The target was a nuclease from Streptomyces.

Target sequence: MHVDSTLLQSSLNYHQISTGLAYPMYYQTLFHELRDELTVAVQQAKRASAKGVWAVDQSMTGVTVTGLDSIAETGPVAGGAVIHPKLFRRLVEYLNLGGTDLSGFPAFLAQKADEFLVLSTGQFTTGLDAVVEVSGTTVKMTRPPEDPVFQEA

Starting minibinder sequence: RAEEDENGVFLELDDGRSYYILKYAAEVVIYPGVSVFFEDGRWAVLADGRIYYARTAEELLRLVNEAIERARRR

This is the structural model for those sequences.
Amino acid sequence: MHVDSTLLQSSLNYHQISTGLAYPMYYQTLFHELRDELTVAVQQAKRASAKGVWAVDQSMTGVTVTGLDSIAETGPVAGGAVIHPKLFRRLVEYLNLGGTDLSGFPAFLAQKADEFLVLSTGQFTTGLDAVVEVSGTTVKMTRPPEDPVFQEA
Amino acid sequence: RAEEDENGVFLELDDGRSYYILKYAAEVVIYPGVSVFFEDGRWAVLADGRIYYARTAEELLRLVNEAIERARRR
């Protein structure tokens, strides 16, 4: 599996990350030099006028979850949860299984056993619950969206 | 038309837009309320508060086109 800077830059993924329209979502398959290139683009999008998702990002500040309708819309348009995609996917899955309150969400995340490296600490972690806090109906991450690097499936 | 390779997928959408999407760098927003990602060896579309998994690149294209059409009606 080989991705170089030319292929990366030709992709919709790179375009959206560099313009602030998408969150980074790194997997270990992406060489660290290419990840570094994307992370520079992320920091520029965050700093300069808070483009796209970064203008409304709720990943670390927290999102109120009362059901699928409260999180259904994504992207920079108001009305839905604007959060890290892995967290969003796990919320969608949990709520679709009939989860009606979030007290069971950390256990659900532990059961999913997503494996990832936290770049800022160098710690290898299993279970997204390690970087997610639930307080009542509020869910938030304890690390920024560019910090986890997920294990290849 | 849809074509998958080892690193990603090329999609030519019904509305004339064409994109190359990598497996490993982001979940991409292909239309407001419609996103595409790769996870657990499968392509997927997130729309309508649901995740629709695709077995083939052709099925992915169908799911994306259908999700976009549903999103336009809202």

All structures and binding outcomes described here came from computational prediction, and none was measured.

Trial 1 introduced p.Ala25Ser/p.Glu39Val into the binder. Loop residue Ala25 had a backbone hydrogen bond with target Met25, and strand residue Glu39 formed salt bridges with target Lys86, Arg89 and Arg90. With these substitutions made, the binder was predicted to bind worse than the starting design. It could not be placed reliably on the target. Valine cannot form salt bridges, which may have contributed.

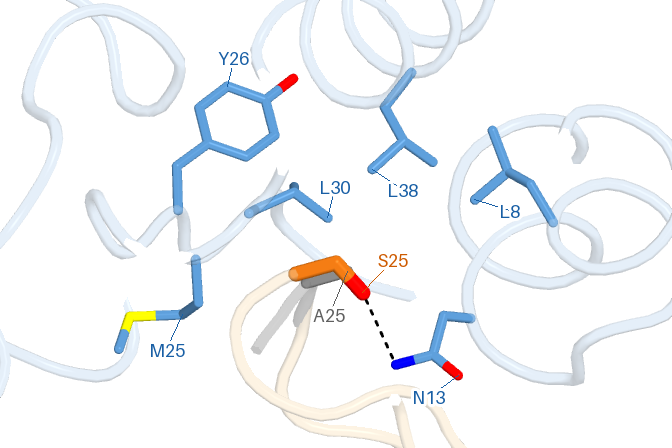
Substitution p.Ala25Ser near target Asn13 and Met25, with the old side chain gray, the new one orange and target residues blue. These views use one predicted model apiece and draw its polar contacts as dashes; the text goes by what most predictions agree on, which may be fewer bonds.

Trial 2 tested p.Leu22Gln/p.Glu27Lys. Strand residue Leu22 lay against target Val3, Leu7, Leu8, Ser11 and Asn13, while loop residue Glu27 touched target Pro85 and paired with Arg89. According to the prediction, the pair made the binder far worse at holding the target. Its position was uncertain. A polar amide among hydrophobic groups and a positive charge beside an arginine were both plausible causes.

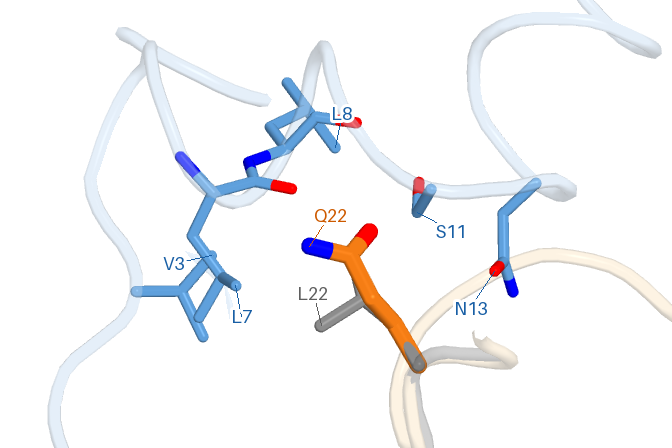
Substitution p.Leu22Gln, overlaid on the earlier design's pose, with target Val3, Leu7 and Leu8.

Trial 3 combined p.Leu22Gln with p.Lys23Glu, at a loop position that only grazed target Tyr27. After this swap, the binder ended up weaker in the model. No dependable complex emerged. The shared glutamine suggested a cost to losing Leu22, and the steeper fall in trial 2 hinted that Lys27 was the more harmful partner.

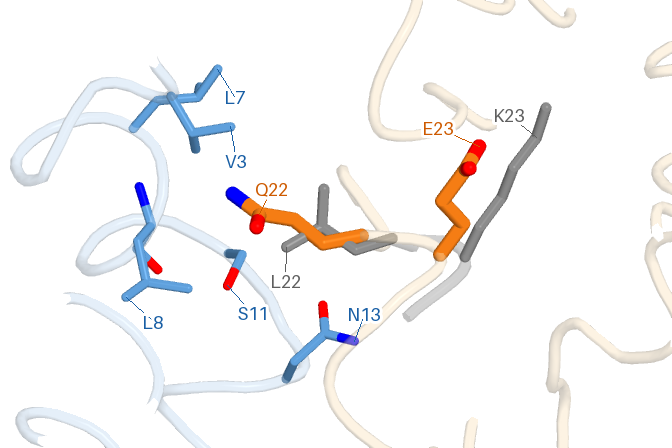
Substitutions p.Leu22Gln/p.Lys23Glu with target Val3, Leu7, Leu8 and Asn13.

Trial 4 made p.Ala25Gly/p.Val28Ile, altering the loop residue bonded to target Met25 and a strand residue resting on target Leu12 and Asn13. With both in place, the binder appeared in the prediction to underperform the best design so far. Its placement was unresolved. Glycine may have loosened the loop, or isoleucine may have crowded its site.

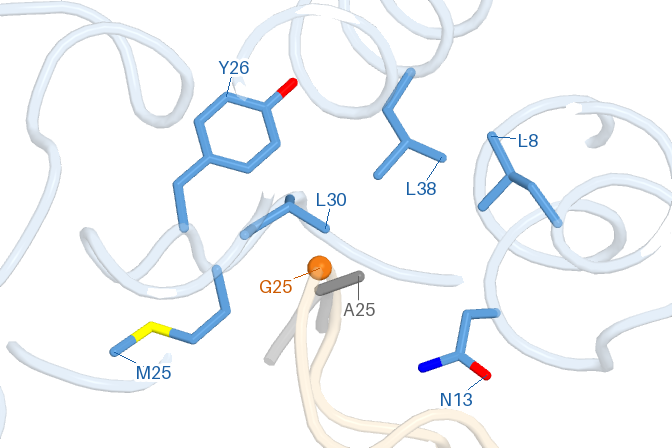
Substitution p.Ala25Gly with target Asn13, Met25 and Leu38.

Trial 5 made the single substitution p.Glu6Gln, in a loop that brushed target Met1 and His2. By the model's reckoning, the variant was about as good a binder as the best design so far. Gln6 hydrogen-bonded to the backbone of target Met1, while binder Ile51 lost contact with target Val92. A bond to an exposed chain end probably added little, and the substitution was not kept.

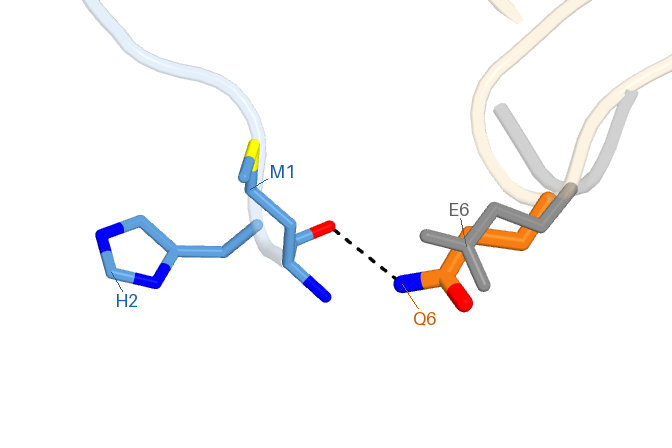
Substitution p.Glu6Gln with target Met1 and His2.

Trial 6 tested p.Ile21Val/p.Phe38Leu at two strand positions. Ile21 contacted target Leu12, and Phe38 had only a marginal contact with target Tyr27. The variant was predicted to bind less avidly than the best design so far. No reliable arrangement was found. Both side chains became smaller, possibly weakening packing at the interface or within the binder.

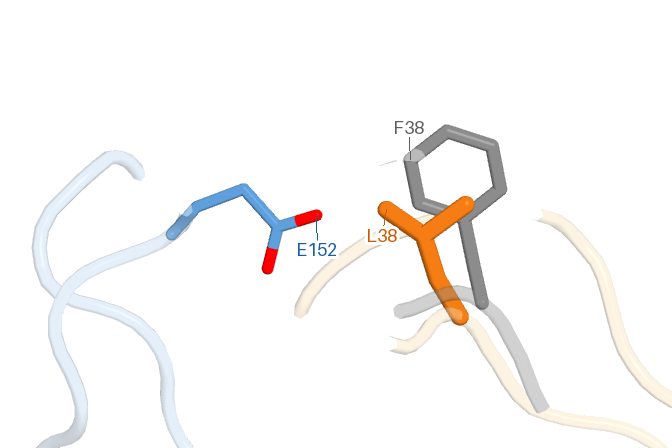
Substitution p.Phe38Leu with target Glu152.

Trial 7 introduced p.Leu22Glu/p.Tyr53Gln. Leu22 covered the target patch around Leu7 and Leu8, whereas strand residue Tyr53 scarcely reached target Glu93. With these substitutions made, the binder was expected to bind worse. The model could not position it with confidence. Burying a carboxylate among leucines was the likelier cost.

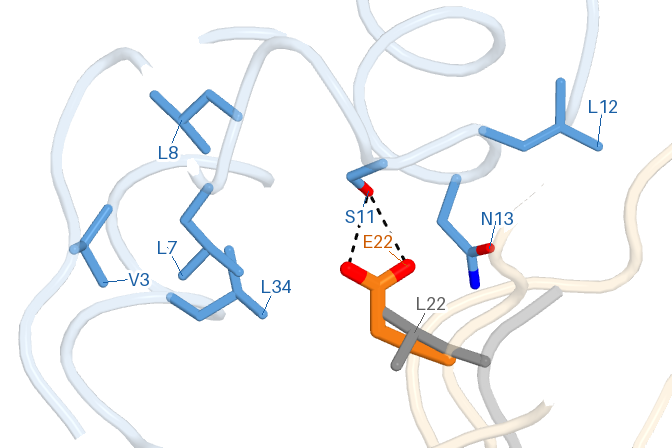
Substitution p.Leu22Glu with target Val3, Leu7, Leu8 and Leu34.

Trial 8 tested p.Leu22Ala/p.Ala26Val. Leu22 occupied that same patch, and loop residue Ala26 sat against target Asn13 and Ile17, with a backbone hydrogen bond to Asn13. According to the prediction, the pair made the binder far worse at holding the target. The binding geometry remained undetermined. Alanine may have left a cavity at position 22, while valine may have overfilled position 26.

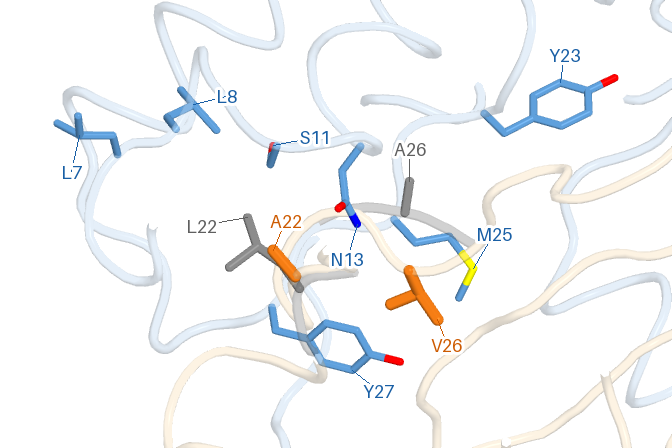
Substitutions p.Leu22Ala/p.Ala26Val with target Leu7, Leu8, Asn13 and Met25.

Trial 9 made p.Ala26Leu alone, replacing the methyl group beside target Asn13 and Ile17. After this swap, the binder ended up much weaker in the model. No trustworthy complex was obtained. As a single substitution, it placed the loss at position 26, most likely because leucine had too little room.

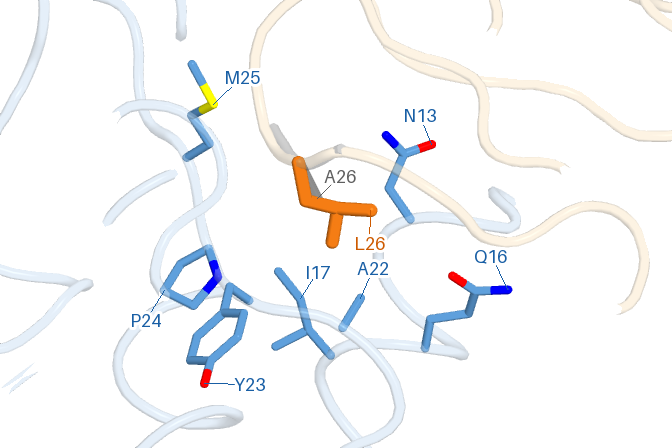
Substitution p.Ala26Leu with target Asn13, Ile17 and Ala22 to Met25.

Trial 10 combined p.Ala26Ile, at the same site, with p.Val29Met, at a strand position whose backbone hydrogen-bonded to target Gln16. With both in place, the binder appeared in the prediction to fall far short of the best design so far. Its location was again uncertain. The result matched those for valine and leucine at position 26, although methionine could also have contributed.

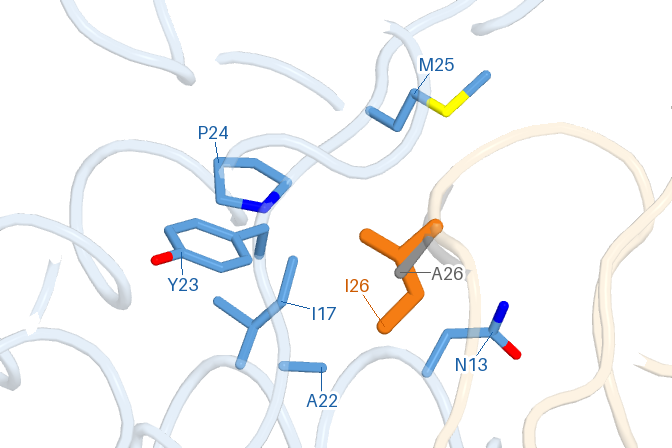
Substitution p.Ala26Ile with target Asn13, Ile17 and Pro24.

Trial 11 tested p.Tyr24Met/p.Glu39Tyr. Loop residue Tyr24 lay against target Tyr27 and Thr29, sharing a backbone hydrogen bond with the former, and Glu39 faced the target's basic cluster. By the model's reckoning, the variant was a weaker binder than the best design so far. It had no well-defined placement. Loss of the aromatic ring or, as in trial 1, of the salt bridges could have explained this.

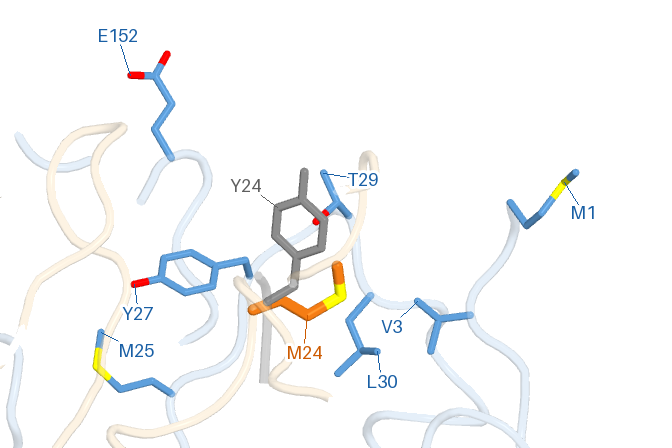
Substitution p.Tyr24Met with target Tyr27, Thr29, Leu30 and Glu152.

Trial 12 introduced p.Leu46Phe/p.Gly49Leu. Strand residue Leu46 contacted target Phe88, and loop residue Gly49 lay just within reach of target Leu68, Val92 and Asn96. The variant was predicted to bind more avidly than the best design so far, and replaced it. Phe46 met target Phe88 and Arg89, and Leu49 reached target Ala72, Phe88 and Val92. Together they probably covered an underused hydrophobic surface. Elsewhere, binder Tyr24 gained a hydrogen bond to target Glu152, and binder Glu39 gained one to target Tyr27 but lost its salt bridge with Arg90. Binder Ala26 lost its bond to target Asn13.

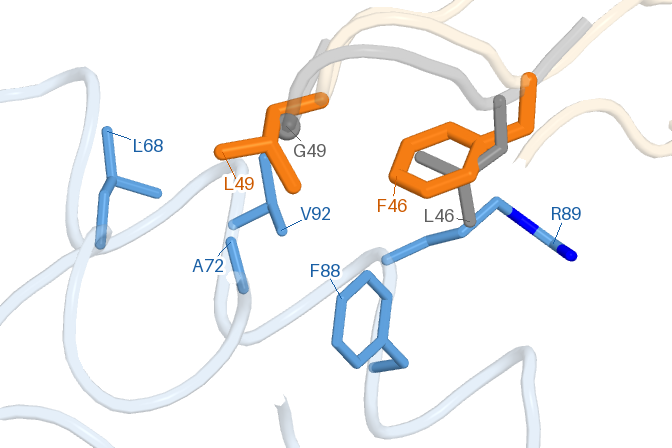
Substitutions p.Leu46Phe/p.Gly49Leu with target Leu68, Ala72, Phe88, Arg89 and Val92.

Trial 13 tested p.Val28Tyr/p.Phe38Glu. Val28 rested on target Leu12 and Asn13, and Phe38 skimmed target Tyr27 and Glu152. With these substitutions made, the binder was expected to bind far worse. No credible docking resulted. Tyrosine may have been too large, as isoleucine may have been earlier, and glutamate may have disturbed the binder's packing or repelled target Glu152.

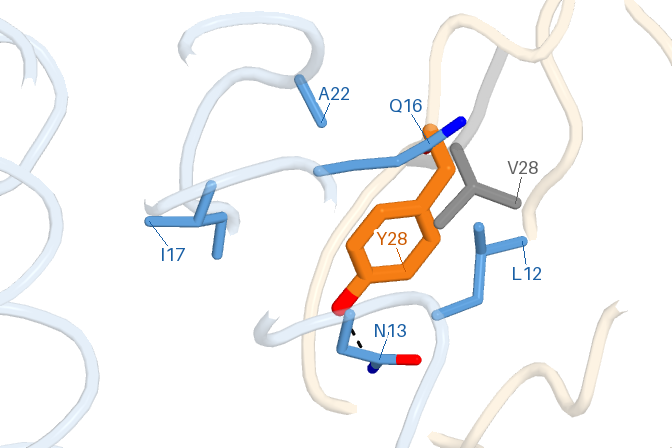
Substitution p.Val28Tyr with target Leu12, Asn13 and Gln16.

Trial 14 made p.Tyr20Ile/p.Glu27Gln. Strand residue Tyr20 touched target Leu7 and Ser11 and paired with the Leu12 backbone, while Glu27 formed a salt bridge with target Arg89. According to the prediction, the pair made the binder better at holding the target, and both were carried forward. Ile20 preserved the tyrosine's contacts. Gln27 hydrogen-bonded to target Arg89 and touched Met25 as well as Pro85, although binder Tyr24 lost contact with target Glu152. Isoleucine may have favored the strand, and a neutral amide may have been easier to bury, but the contacts did not settle the cause.

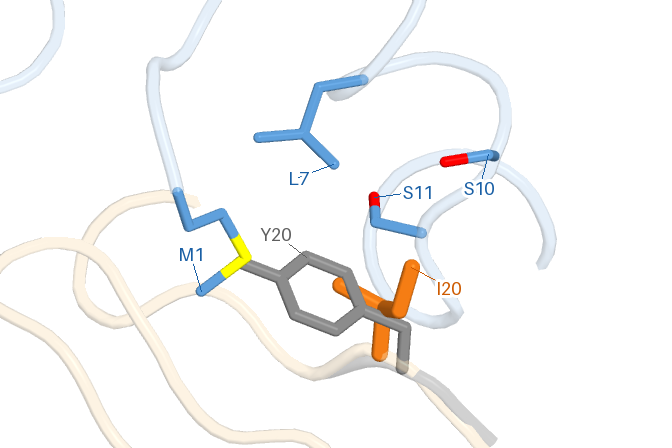
Substitution p.Tyr20Ile with target Leu7, Ser10 and Ser11.

Trial 15 made p.Ala26Ser alone, where the alanine by then contacted only target Ile17. After this swap, the binder ended up stronger in the model and became the best design so far. Ser26 kept that contact and hydrogen-bonded to target Asn13 through both backbone and side chain. Binder Tyr24 also regained its bond to target Glu152. Serine was apparently small enough to fit where larger hydrophobic residues had not, while offering a hydroxyl to the asparagine.

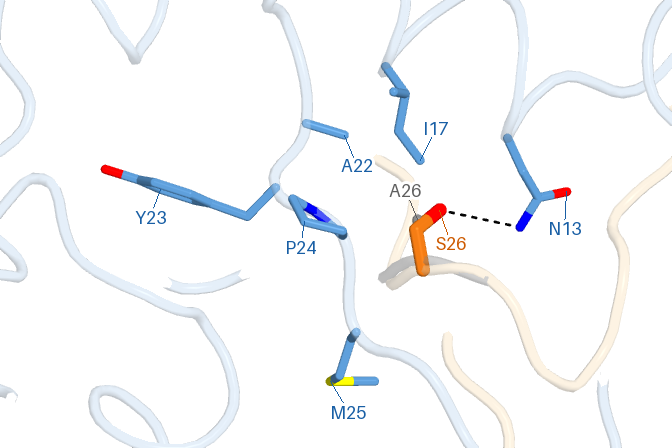
Substitution p.Ala26Ser with target Asn13, Ile17 and Met25.

Trial 16 tested p.Leu22Phe/p.Phe37Met. Leu22 contacted target Val3, Leu8, Ser11 and Asn13, and strand residue Phe37 lay against target Arg89. With both in place, the binder appeared in the prediction to underperform the best design so far. Phe22 gained target Leu7 but no longer nestled against Asn13, and Met37 left target Arg89 for Met25 and Tyr27. Binder Phe46 and Leu49 both lost target Phe88, suggesting a shift away from that hydrophobic surface.

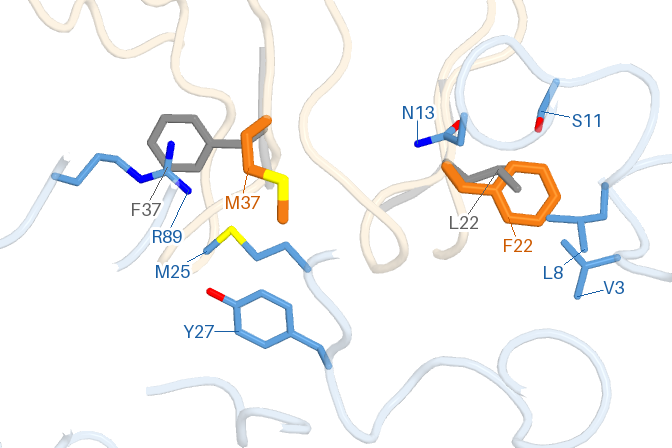
Substitutions p.Leu22Phe/p.Phe37Met with target Leu8, Met25, Tyr27 and Arg89.

Trial 17 introduced p.Ala25Val/p.Phe46Ile. Ala25 touched target Asn13 and bonded to the Met25 backbone, while Phe46 spanned target Phe88, Arg89 and Val92. By the model's reckoning, the variant was a much weaker binder than the best design so far. Val25 reached target Leu38 but lost the backbone bond, and Ile46 retained only target Arg89. A displaced loop and reduced hydrophobic coverage may both have mattered.

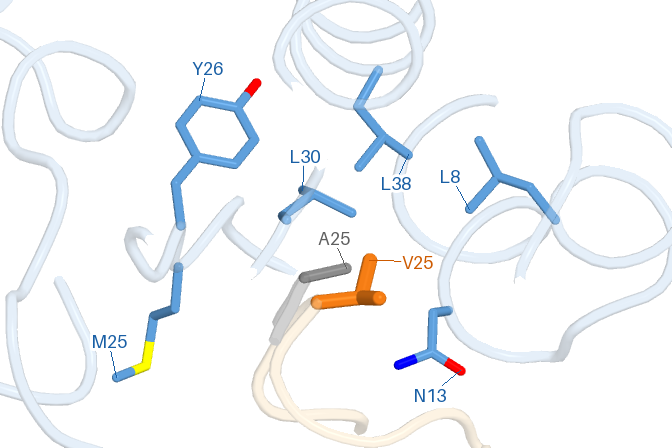
Substitution p.Ala25Val with target Asn13, Met25 and Leu38.

Trial 18 tested p.Leu22Ser/p.Phe38His. Leu22 filled the patch at target Val3 and Leu8, and Phe38 lightly contacted target Tyr27 and Glu152. The variant was predicted to bind far less avidly than the best design so far. Ser22 kept only the backbone hydrogen bond to target Asn13. His38 bonded to target Glu152, which binder Tyr24 released. That exchange probably could not offset the lost leucine packing.

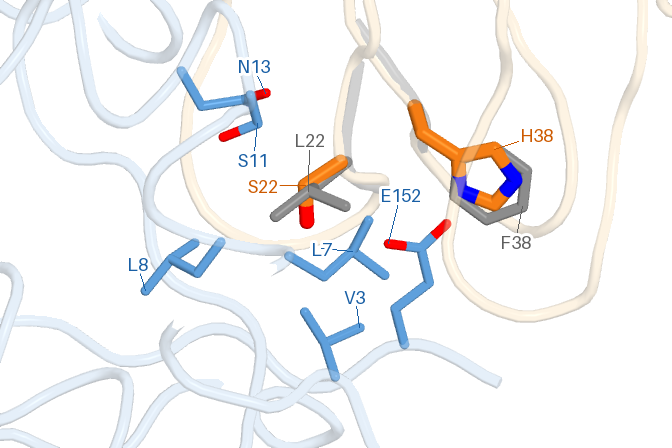
Substitutions p.Leu22Ser/p.Phe38His with target Val3, Leu8, Asn13 and Glu152.

The best design overall came from trial 15 and carried p.Tyr20Ile/p.Ala26Ser/p.Glu27Gln/p.Leu46Phe/p.Gly49Leu. It was predicted to bind far better than the starting design, with a confidently modelled interface.

Final sequence: RAEEDENGVFLELDDGRSYIILKYASQVVIYPGVSVFFEDGRWAVFADLRIYYARTAEELLRLVNEAIERARRR

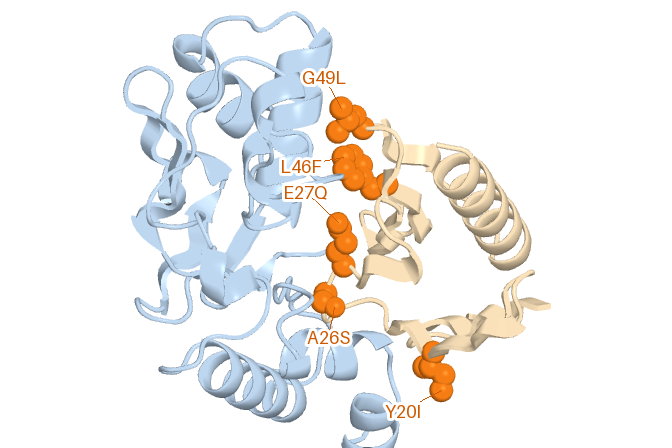
The final complex, with the target pale blue, the binder pale orange and side chains that differ from the start as orange spheres.

The predictions favored a binder whose residues 20 to 29 made backbone hydrogen bonds to target Leu12, Asn13, Gln16, Met25 and Tyr27. Within that stretch, they favored leucine at 22 for the patch around target Val3 and Leu8, tyrosine at 24, alanine at 25, a small hydrogen-bonding serine at 26 and a compact valine at 28. Isoleucine at 20 and glutamine at 27 were favored as a pair. A second region called for phenylalanine at 46 and leucine at 49 over target Phe88 and Val92, with phenylalanine at 37 against target Arg89 and glutamate at 39 pairing with target Lys86 and Arg89.

The clearest feature to avoid was hydrophobic bulk at position 26. The predictions also disfavored lysine at 27 and every tested replacement of binder Leu22, Ala25, Val28, Phe38 or Glu39, although these were only examined alongside a second substitution.